# Shaping a minibinder against an Anaerolineae TIR protein

The target is a TIR domain-containing protein from Anaerolineae, possibly just one domain of it.

Target sequence: MRVFVSYATRDNPVAERICQQLSAAGIRCWLDNFEVLPEADWLKEAATAVRESSHGLFLLSPAAIKSPSAMKEYRDMLALEKPTYVAMIEPVEPDDLPYDLRTAHTFDLVKDFEGGLNRLKAALQDNQGAVKVDEEPANRDITITLQANLTDLDTNKLVELIARLVDVGIKDIKVVNVSTR

The starting design is a 66-residue minibinder: SMEEFERRLYEEFRRLDRVLERLPDVYIDIDVDPEDITSEEDQEEYLDTLEELEEHLREIAERQAQ

Co-folded model of the target and the binder:
């Protein structure tokens, strides 16, 4: 068993702590980031590691849902039909969750880290409690949350670029969210 | 190849991660299945567009750092 762990870069200390305890239970981890290889080799190794891992683990946090690469890794593990698990390491507002995380069973490591981690270990070893993938509408959302101090030109350019991404490869247009901070 | 496209897609998303860390109020969620983009021409246009997106975000971040 080898678990590919996807997380936002700023959450690395928590990811390392989790992986140390999984390793103590005989569960090998591959951490998705810089600690293993130089950056150029990292990109080649990450794609291989996702494909070669037997299980996926996504560390849910506000930073993780804002990371295009962490979210892509989560979705790739689901698309490859790997048993994939979600562990919440920092509270996230339910309304901020993408659809494919909103419906996912989540192991809570915020309130009781050790208890949540023990349940996660048991679930990984029993292949129970993995994310159940909804076949519809899994991969067609594009969301832009824009800050209030962007110019109209910057906003229009972002919308144009997103529309081009949709036009080339994503047929379903979803919600463009604008939020003010 | 599809494998090459997926690798380059990862590279562009990692570039986006870096610039978006400098723009905490910008949230972009791109949910793409690489297998939906089958022609090499469309794959190249998709990657080029992601690169333009990263460049534009980088310009915004640099202006805000002034």
């Amino acid at each position: 068993m080898r678990v590919f762990v996807s997380y936002a870069t700023r959450d690395n200390p928590v990811a390392e702590r989790i992986c140390q305890q999984l390793s103590a239970a005989g569960i090998r981890c591959w951490l998705d980031n810089f600690e293993v290889l130089p950056e150029a080799d990292w990109l080649k190794e990450a794609a291989t590691a996702v494909r070669e891992s037997s299980h996926g683990l996504f560390l849910l946090s506000p930073a993780a849902i804002k990371s295009p690469s962490a979210m892509k890794e989560y979705r790739d593990m689901l698309a490859l039909e790997k048993p994939t698990y979600v562990a919440m390491i920092e509270p996230v507002e339910p309304d901020d969750l993408p659809y494919d995380l909103r419906t996912a069973h989540t192991f809570d490591l915020v309130k009781d880290f050790e208890g949540g981690l023990n349940r996660l270990k048991a679930a990984l070893q029993d292949n129970q409690g993995a994310v159940k993938v909804d076949e519809e509408p899994a991969n067609r959302d594009i969301t832009i949350t824009l800050q209030a101090n962007l110019t109209d030109l910057d906003t229009n350019k972002l919308v144009e670029l997103i529309a081009r991404l949709v036009d080339v490869g994503i047929k379903d247009i979803k919600v463009v969210n604008v939020s003010t901070r | 190849s599809m494998e090459e496209f997926e690798r380059r897609l990862y590279e562009e998303f990692r570039r986006l991660d870096r610039v978006l860390e400098r723009l905490p109020d910008v949230y972009i969620d791109i949910d793409v299945d690489p297998e939906d983009i089958t022609s090499e021409e469309d794959q190249e246009e998709y990657l080029d567009t992601l690169e333009e997106l990263e460049e534009h975000l980088r310009e915004i971040a640099e202006r805000q750092a002034q």

Its first helix lies across the target's Trp42, Pro68, Ser69 and Lys72. A long loop pairs backbone to backbone with the target strand carrying Thr143 and Thr145, and the second helix covers the target's Leu158, Leu161 and Leu165.

Every structure, and every verdict on whether binding rises, falls or holds, is computed rather than measured. Each variant is compared with its parent, the best design so far.

## Variant 1

Do R14L, D25E and D31K damage binding? They do; predicted binding suffers badly.

The variant has no reliable placement on the target. In the parent, binder Arg14 forms a salt bridge with target Asp32, and binder Asp31 with target Arg75. Leucine cannot keep that pairing, and lysine would face a like charge. Either could matter, as could lengthening binder Asp25 beside target Gln147.

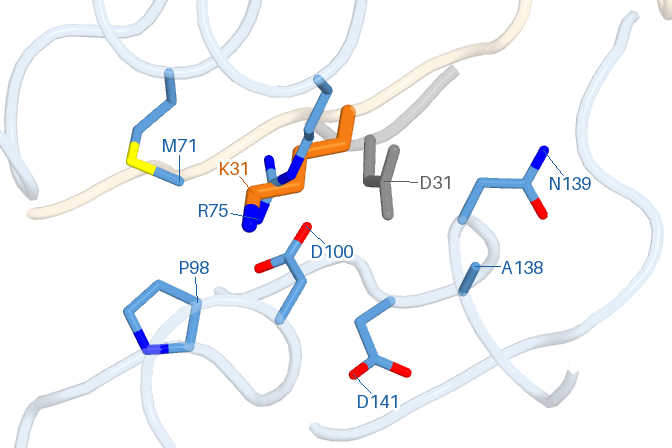
D31K near target Arg75 and Asp100, overlaid on the parent's pose, with the old side chain gray, the new one orange and target residues blue. Here and below, any dashes link polar atoms that lie close in one sampled model; the text follows the consensus of the predictions, so the two can differ.

## Variant 2

Does a variant with E6D, L9Y, L16I and H56E bind less well than the parent? Yes, far less well, by prediction.

Its position is uncertain. Binder His56 had hydrogen-bonded to the backbone of target Asp154, so glutamate may bring an unwelcome charge there. The first-helix changes also alter residues facing target Arg51, Lys72 and Pro68, leaving the cause open.

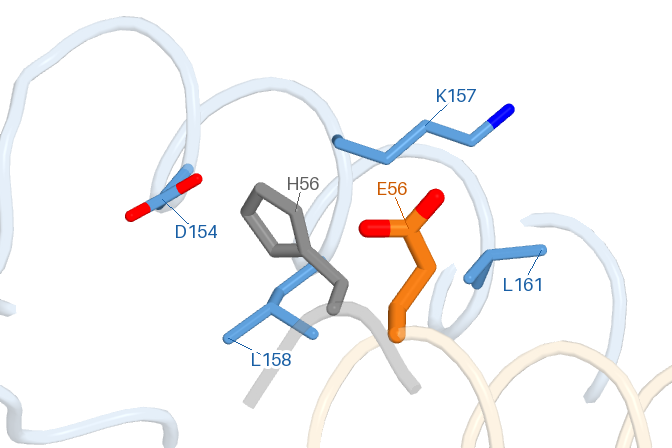
H56E beside target Asp154, Lys157 and Leu158.

## Variant 3

Do V26I, D36N and R58E make the binder less effective? No, it is predicted to be more effective.

In the loop, Val26 only grazed target Thr145, whereas the larger Ile26 rests against target Leu146. That nonpolar contact may outweigh the loss of salt bridges from binder positions 36 and 14 to target Arg140 and Asp32. Binder position 58 makes no lasting contact either way. All three changes carry forward.

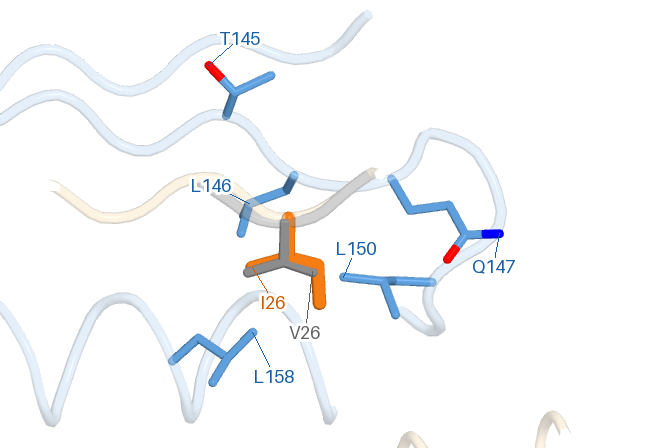
V26I near target Thr145, Leu146 and Gln147.

## Variant 4

Would swapping in L9A, Y10F and E45D be an upgrade? No, the prediction is a downgrade.

Binder Phe10 still meets target Trp42 but lacks the hydroxyl that bonded to target Glu73. Ala9 no longer reaches target Lys72, and the binder's shorter Asp45 scarcely meets target Val168. New contacts elsewhere apparently fail to compensate for this trimming.

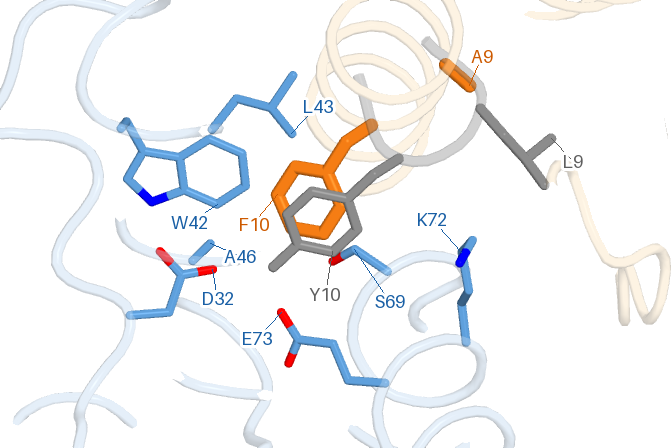
Y10F and L9A near target Trp42, Lys72 and Glu73.

## Variant 5

How would a binder carrying Y10R, F13K, Y27I and H56F fare? Likely far worse than the parent.

No dependable complex emerges. The first helix trades rings that covered target Trp42 and Pro68 for flexible, positive side chains, plausibly a poor match. The binder also gives up Tyr27's ring against target Lys66 and His56's ability to hydrogen-bond to target Asp154.

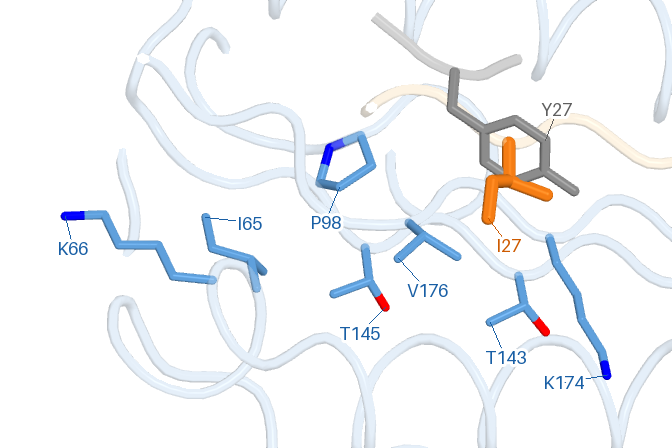
Y27I near target Ile65, Lys66 and Thr145.

## Variant 6

Is it true that L20W and T49F would impair recognition of the target? True, and severely so in the prediction.

The binder finds no convincing fit. Its Leu20 sat against target Pro68, and its Thr49 among target Leu161, Arg164 and Leu165. Both replacements are much bulkier, so crowding at either site is possible.

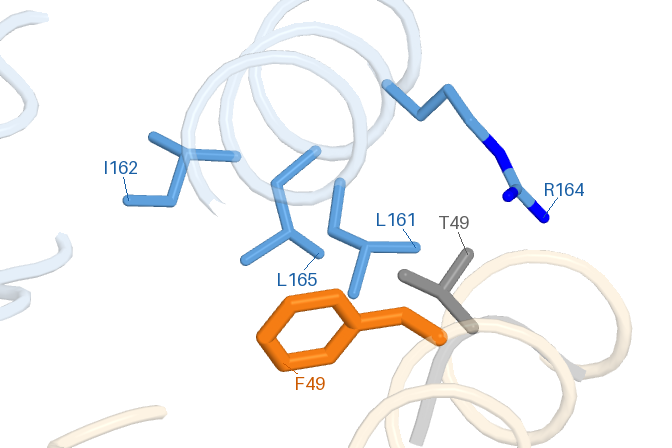
T49F among target Leu161, Arg164 and Leu165.

## Variant 7

Is binding harmed by Y10W, D25E, V32A and L53F? It is; computed binding drops sharply.

The docking becomes unreliable. Larger rings replace binder Tyr10, which bonded to target Glu73, and Leu53, which lay against target Leu161; these spots may lack room. The loop changes, beside target Gln147 and Gly169, could also contribute.

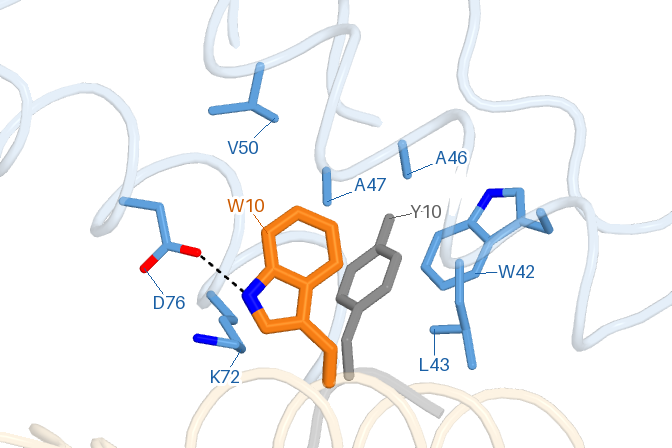
Y10W near target Trp42, Leu43 and Ala46.

## Variant 8

With L20F and D42G, is the target bound less well? No, the variant is predicted to bind better.

Binder Phe20 keeps leucine's contact with target Pro68, and aromatic rings often stack well on proline. Tryptophan, tried earlier, may be too large, though it came with another change. Gly42 in the second helix largely lets go of target Val168, but removes a charge from beside that nonpolar residue. The contacts do not settle which change helps, and both are kept.

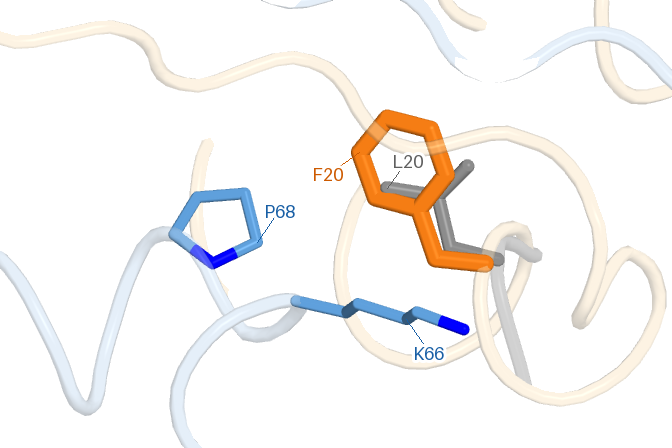
L20F beside target Lys66 and Pro68.

## Variant 9

Do L16E and D25N leave the binder less effective? Yes, much less effective, according to the model.

No trustworthy arrangement is found. Binder Leu16 only brushed target Pro68, and asparagine is close in shape to the Asp25 that met target Gln147, so the contacts explain little. Leu16 may support the binder's own fold.

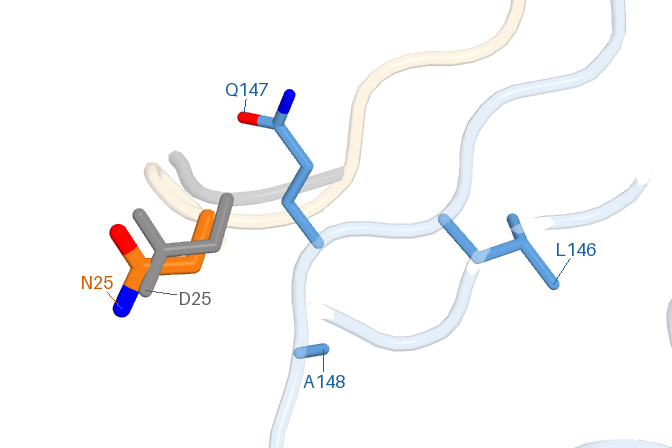
D25N near target Leu146, Gln147 and Ala148.

## Variant 10

Suppose the binder took on L50K, H56N and R63L: would binding improve? No, a steep decline is predicted.

The second helix's contacts suggest why no stable placement appears. Lys50 would put a charge against target Leu165, Leu63 cannot form arginine's salt bridge with target Asp154, and Asn56 lacks the ring that lay against target Lys157 and Leu158.

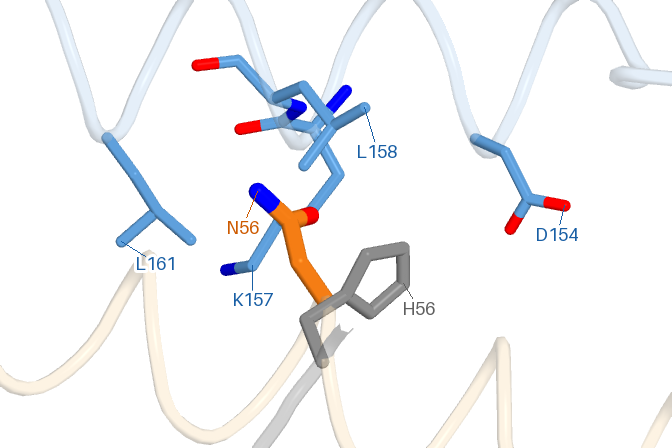
H56N near target Asp154, Lys157 and Leu158, overlaid on the parent's pose.

## Variant 11

How would E12Q, Y27L, D31E and D33Q compare with the parent? Likely better at binding.

Binder Leu27 keeps the backbone bond to target Thr145 and the contact with Lys66, and now meets Ile65 and Asp96. Binder Glu31 gives up its salt bridge to target Arg75 but keeps the one to Arg140, reaches Ile170 and no longer sits close to the like-charged Asp100.

Binder position 33, previously without a lasting contact, now touches target Ile170 and hydrogen-bonds to the backbones of Gly169 and Lys171. Position 12 stays clear of the target. A better-seated loop probably explains the gain, and all four changes are retained.

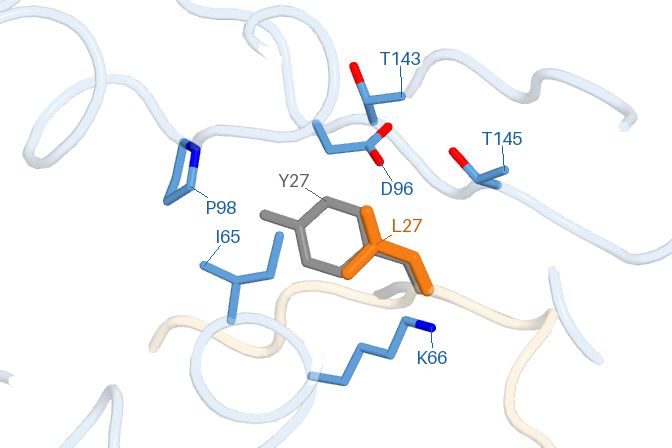
Y27L near target Ile65, Lys66, Asp96 and Thr145.

## Variant 12

Is it fair to say that Y10R, F20L, L27Y and N36D impair recognition? Yes, predicted recognition is greatly impaired.

Binder Arg10 forms a salt bridge with target Glu73 but loses tyrosine's contacts with Trp42, Leu43 and Ser69, suggesting that charge pairing cannot replace the ring. The other changes restore starting residues. Binder Leu20 still meets target Pro68, but the loop slips from target Ile65, loosens at Lys171 and loses its backbone bond to Gly169.

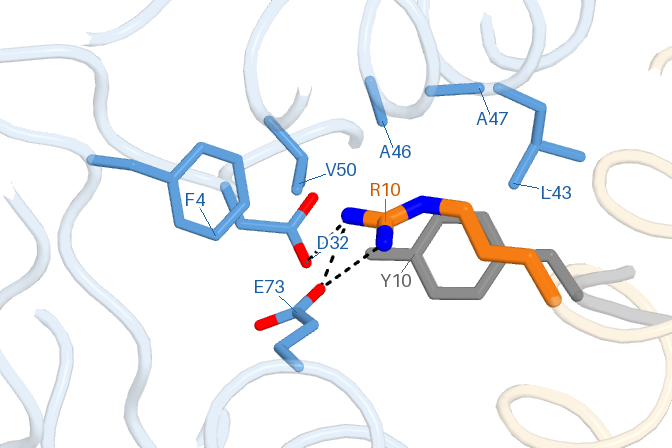
Y10R near target Leu43, Ala46 and Glu73.

## Variant 13

Do Y10L, P24F, E31Q and Y46R hurt binding? They do; modelled binding suffers heavily.

The complex is too uncertain to read. The binder loses Tyr10's hydroxyl for target Glu73, Glu31's charge for target Arg140, and Tyr46's ring over target Leu165 and Val168. Replacing binder Pro24 may also reshape the backbone that bonded to target Lys66.

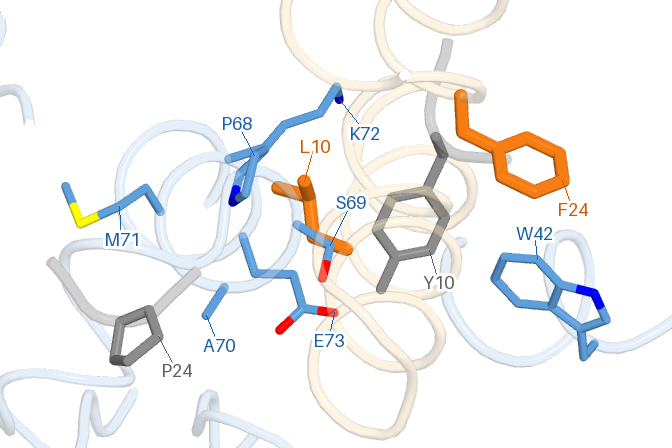
Y10L and P24F with target Trp42, Pro68 and Glu73, overlaid on the parent's pose.

## Variant 14

Does the F13W and N36L variant bind more weakly than the parent? Yes, it is expected to be far weaker.

Its placement is unresolved. Binder Phe13 fitted against target Pro68, Ser69 and Lys72, where tryptophan may be too broad. Leucine also replaces the loop's polar Asn36 beside target Lys171, so the ring alone cannot be blamed.

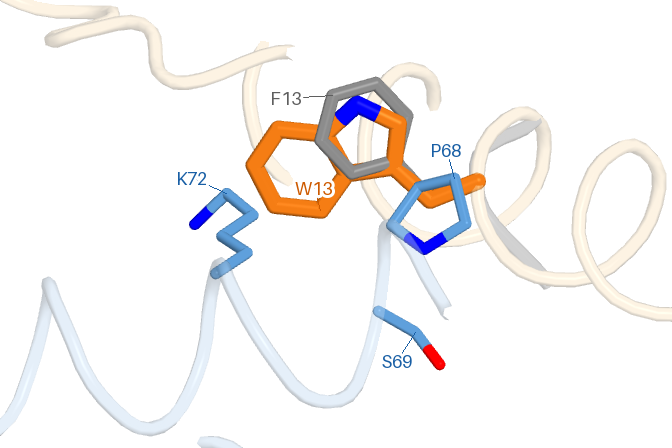
F13W beside target Pro68, Ser69 and Lys72, overlaid on the parent's pose.

## Variant 15

Would F13Y, D25T and Y46I reduce the binder's effectiveness? Yes, greatly, in the prediction.

There is no clear bound arrangement. Binder Tyr13 adds a hydroxyl where a plain ring met target Pro68, and Ile46 may not span target Leu165, Val168 and Gly169 as tyrosine did. Thr25 also brings branching to the loop beside target Gln147.

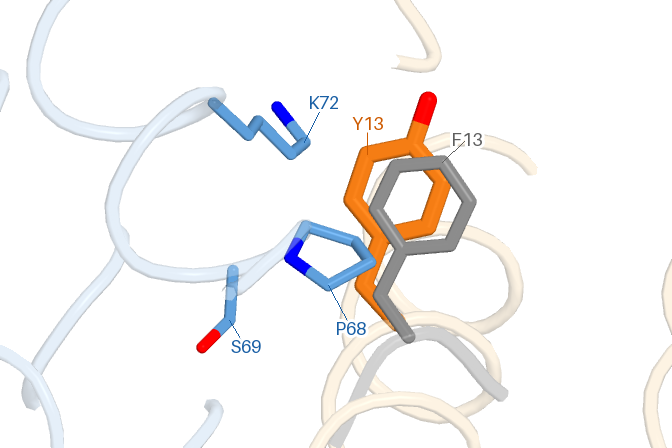
F13Y beside target Pro68, Ser69 and Lys72.

## Variant 16

Would R7M, L27N, Q33L and Y46T together count as an upgrade? No, they amount to a large predicted downgrade.

Binder Met7 gains contact with target Leu43 and Lys44, but the loop shifts. Its Asn27 leaves target Ile65 and bonds to the backbone of Ser179 instead of Thr145, while its Leu33 loses the bonds to target Gly169 and Lys171. Binder Thr46 hardly reaches target Leu165 and Val168. These losses probably outweigh the gain.

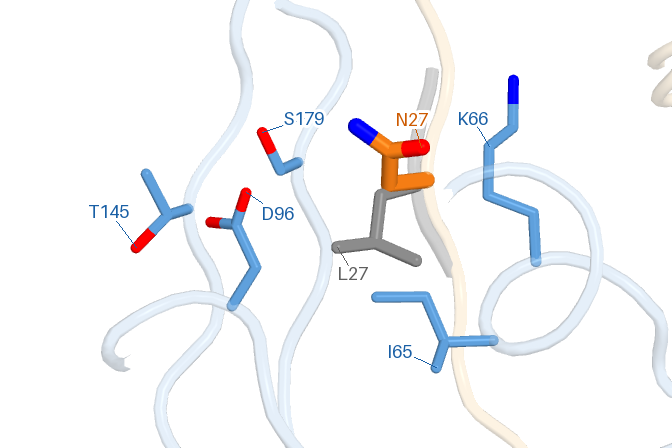
L27N near target Lys66, Thr145 and Ser179.

## Variant 17

Where would D17Q, H56R, I60Y and Q64L leave the binder relative to the parent? Likely far worse off.

No credible fit is obtained. Binder Asp17 hydrogen-bonded to target Ser67 and Ser69, an arrangement that longer, neutral glutamine may not reproduce. In the second helix, Arg56 and Tyr60 add bulk near target Asp154, and Leu64 cannot keep the side-chain bond to target Gln147.

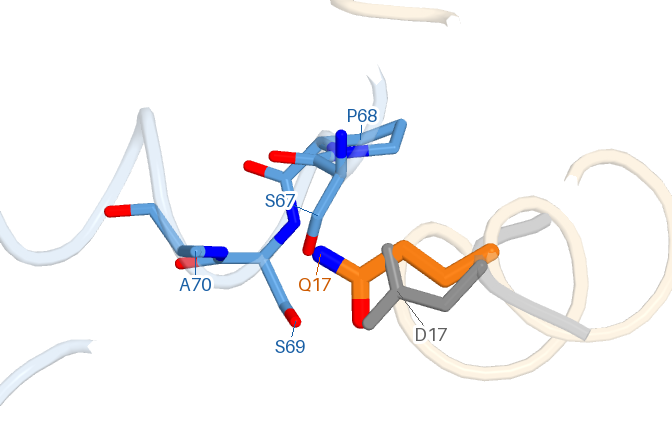
D17Q near target Ser67 and Ser69, overlaid on the parent's pose.

## What does this target want from a binder?

The best design is variant 11, which carries V26I, D36N, R58E, L20F, D42G, E12Q, Y27L, D31E and D33Q. It is predicted to bind far better than the starting design, with a confidently modelled interface.

Final sequence: SMEEFERRLYEQFRRLDRVFERLPDILIDIEVQPENITSEEGQEEYLDTLEELEEHLEEIAERQAQ

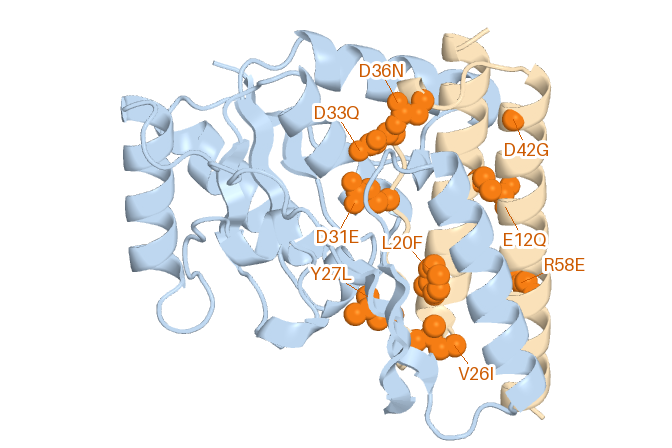
The final complex, with the target pale blue, the binder pale orange and side chains that differ from the start as orange spheres.

Changes always came in groups, so preferences at single positions are inferences. In the binder's first helix, the predictions favor Tyr10, with its ring against target Trp42 and its hydroxyl toward Glu73. They also favor Phe13 and Phe20 around target Pro68, and a short, acidic Asp17 for target Ser67 and Ser69.

In the binder's loop, they favor keeping Asp25, with aliphatic Ile26 and Leu27 along the target strand and the backbone paired to Thr145. Acidic Asp29 and Glu31 meet target Arg75 and Arg140, while neutral, polar Gln33 and Asn36 lie by the target's Gly169 to Lys171.

In the binder's second helix, they favor Tyr46, a small Thr49, and Leu50 and Leu53 over the target's nonpolar stripe from Leu161 to Val168, with His56 and Arg63 engaging target Asp154.

The predictions argue against tryptophan at binder positions 10, 13 or 20, new charges against nonpolar target surface, and anything that unseats the loop's backbone bonds. Every variant replacing binder Tyr10, Phe13, Asp25, Tyr46 or His56 is predicted to bind worse than its parent.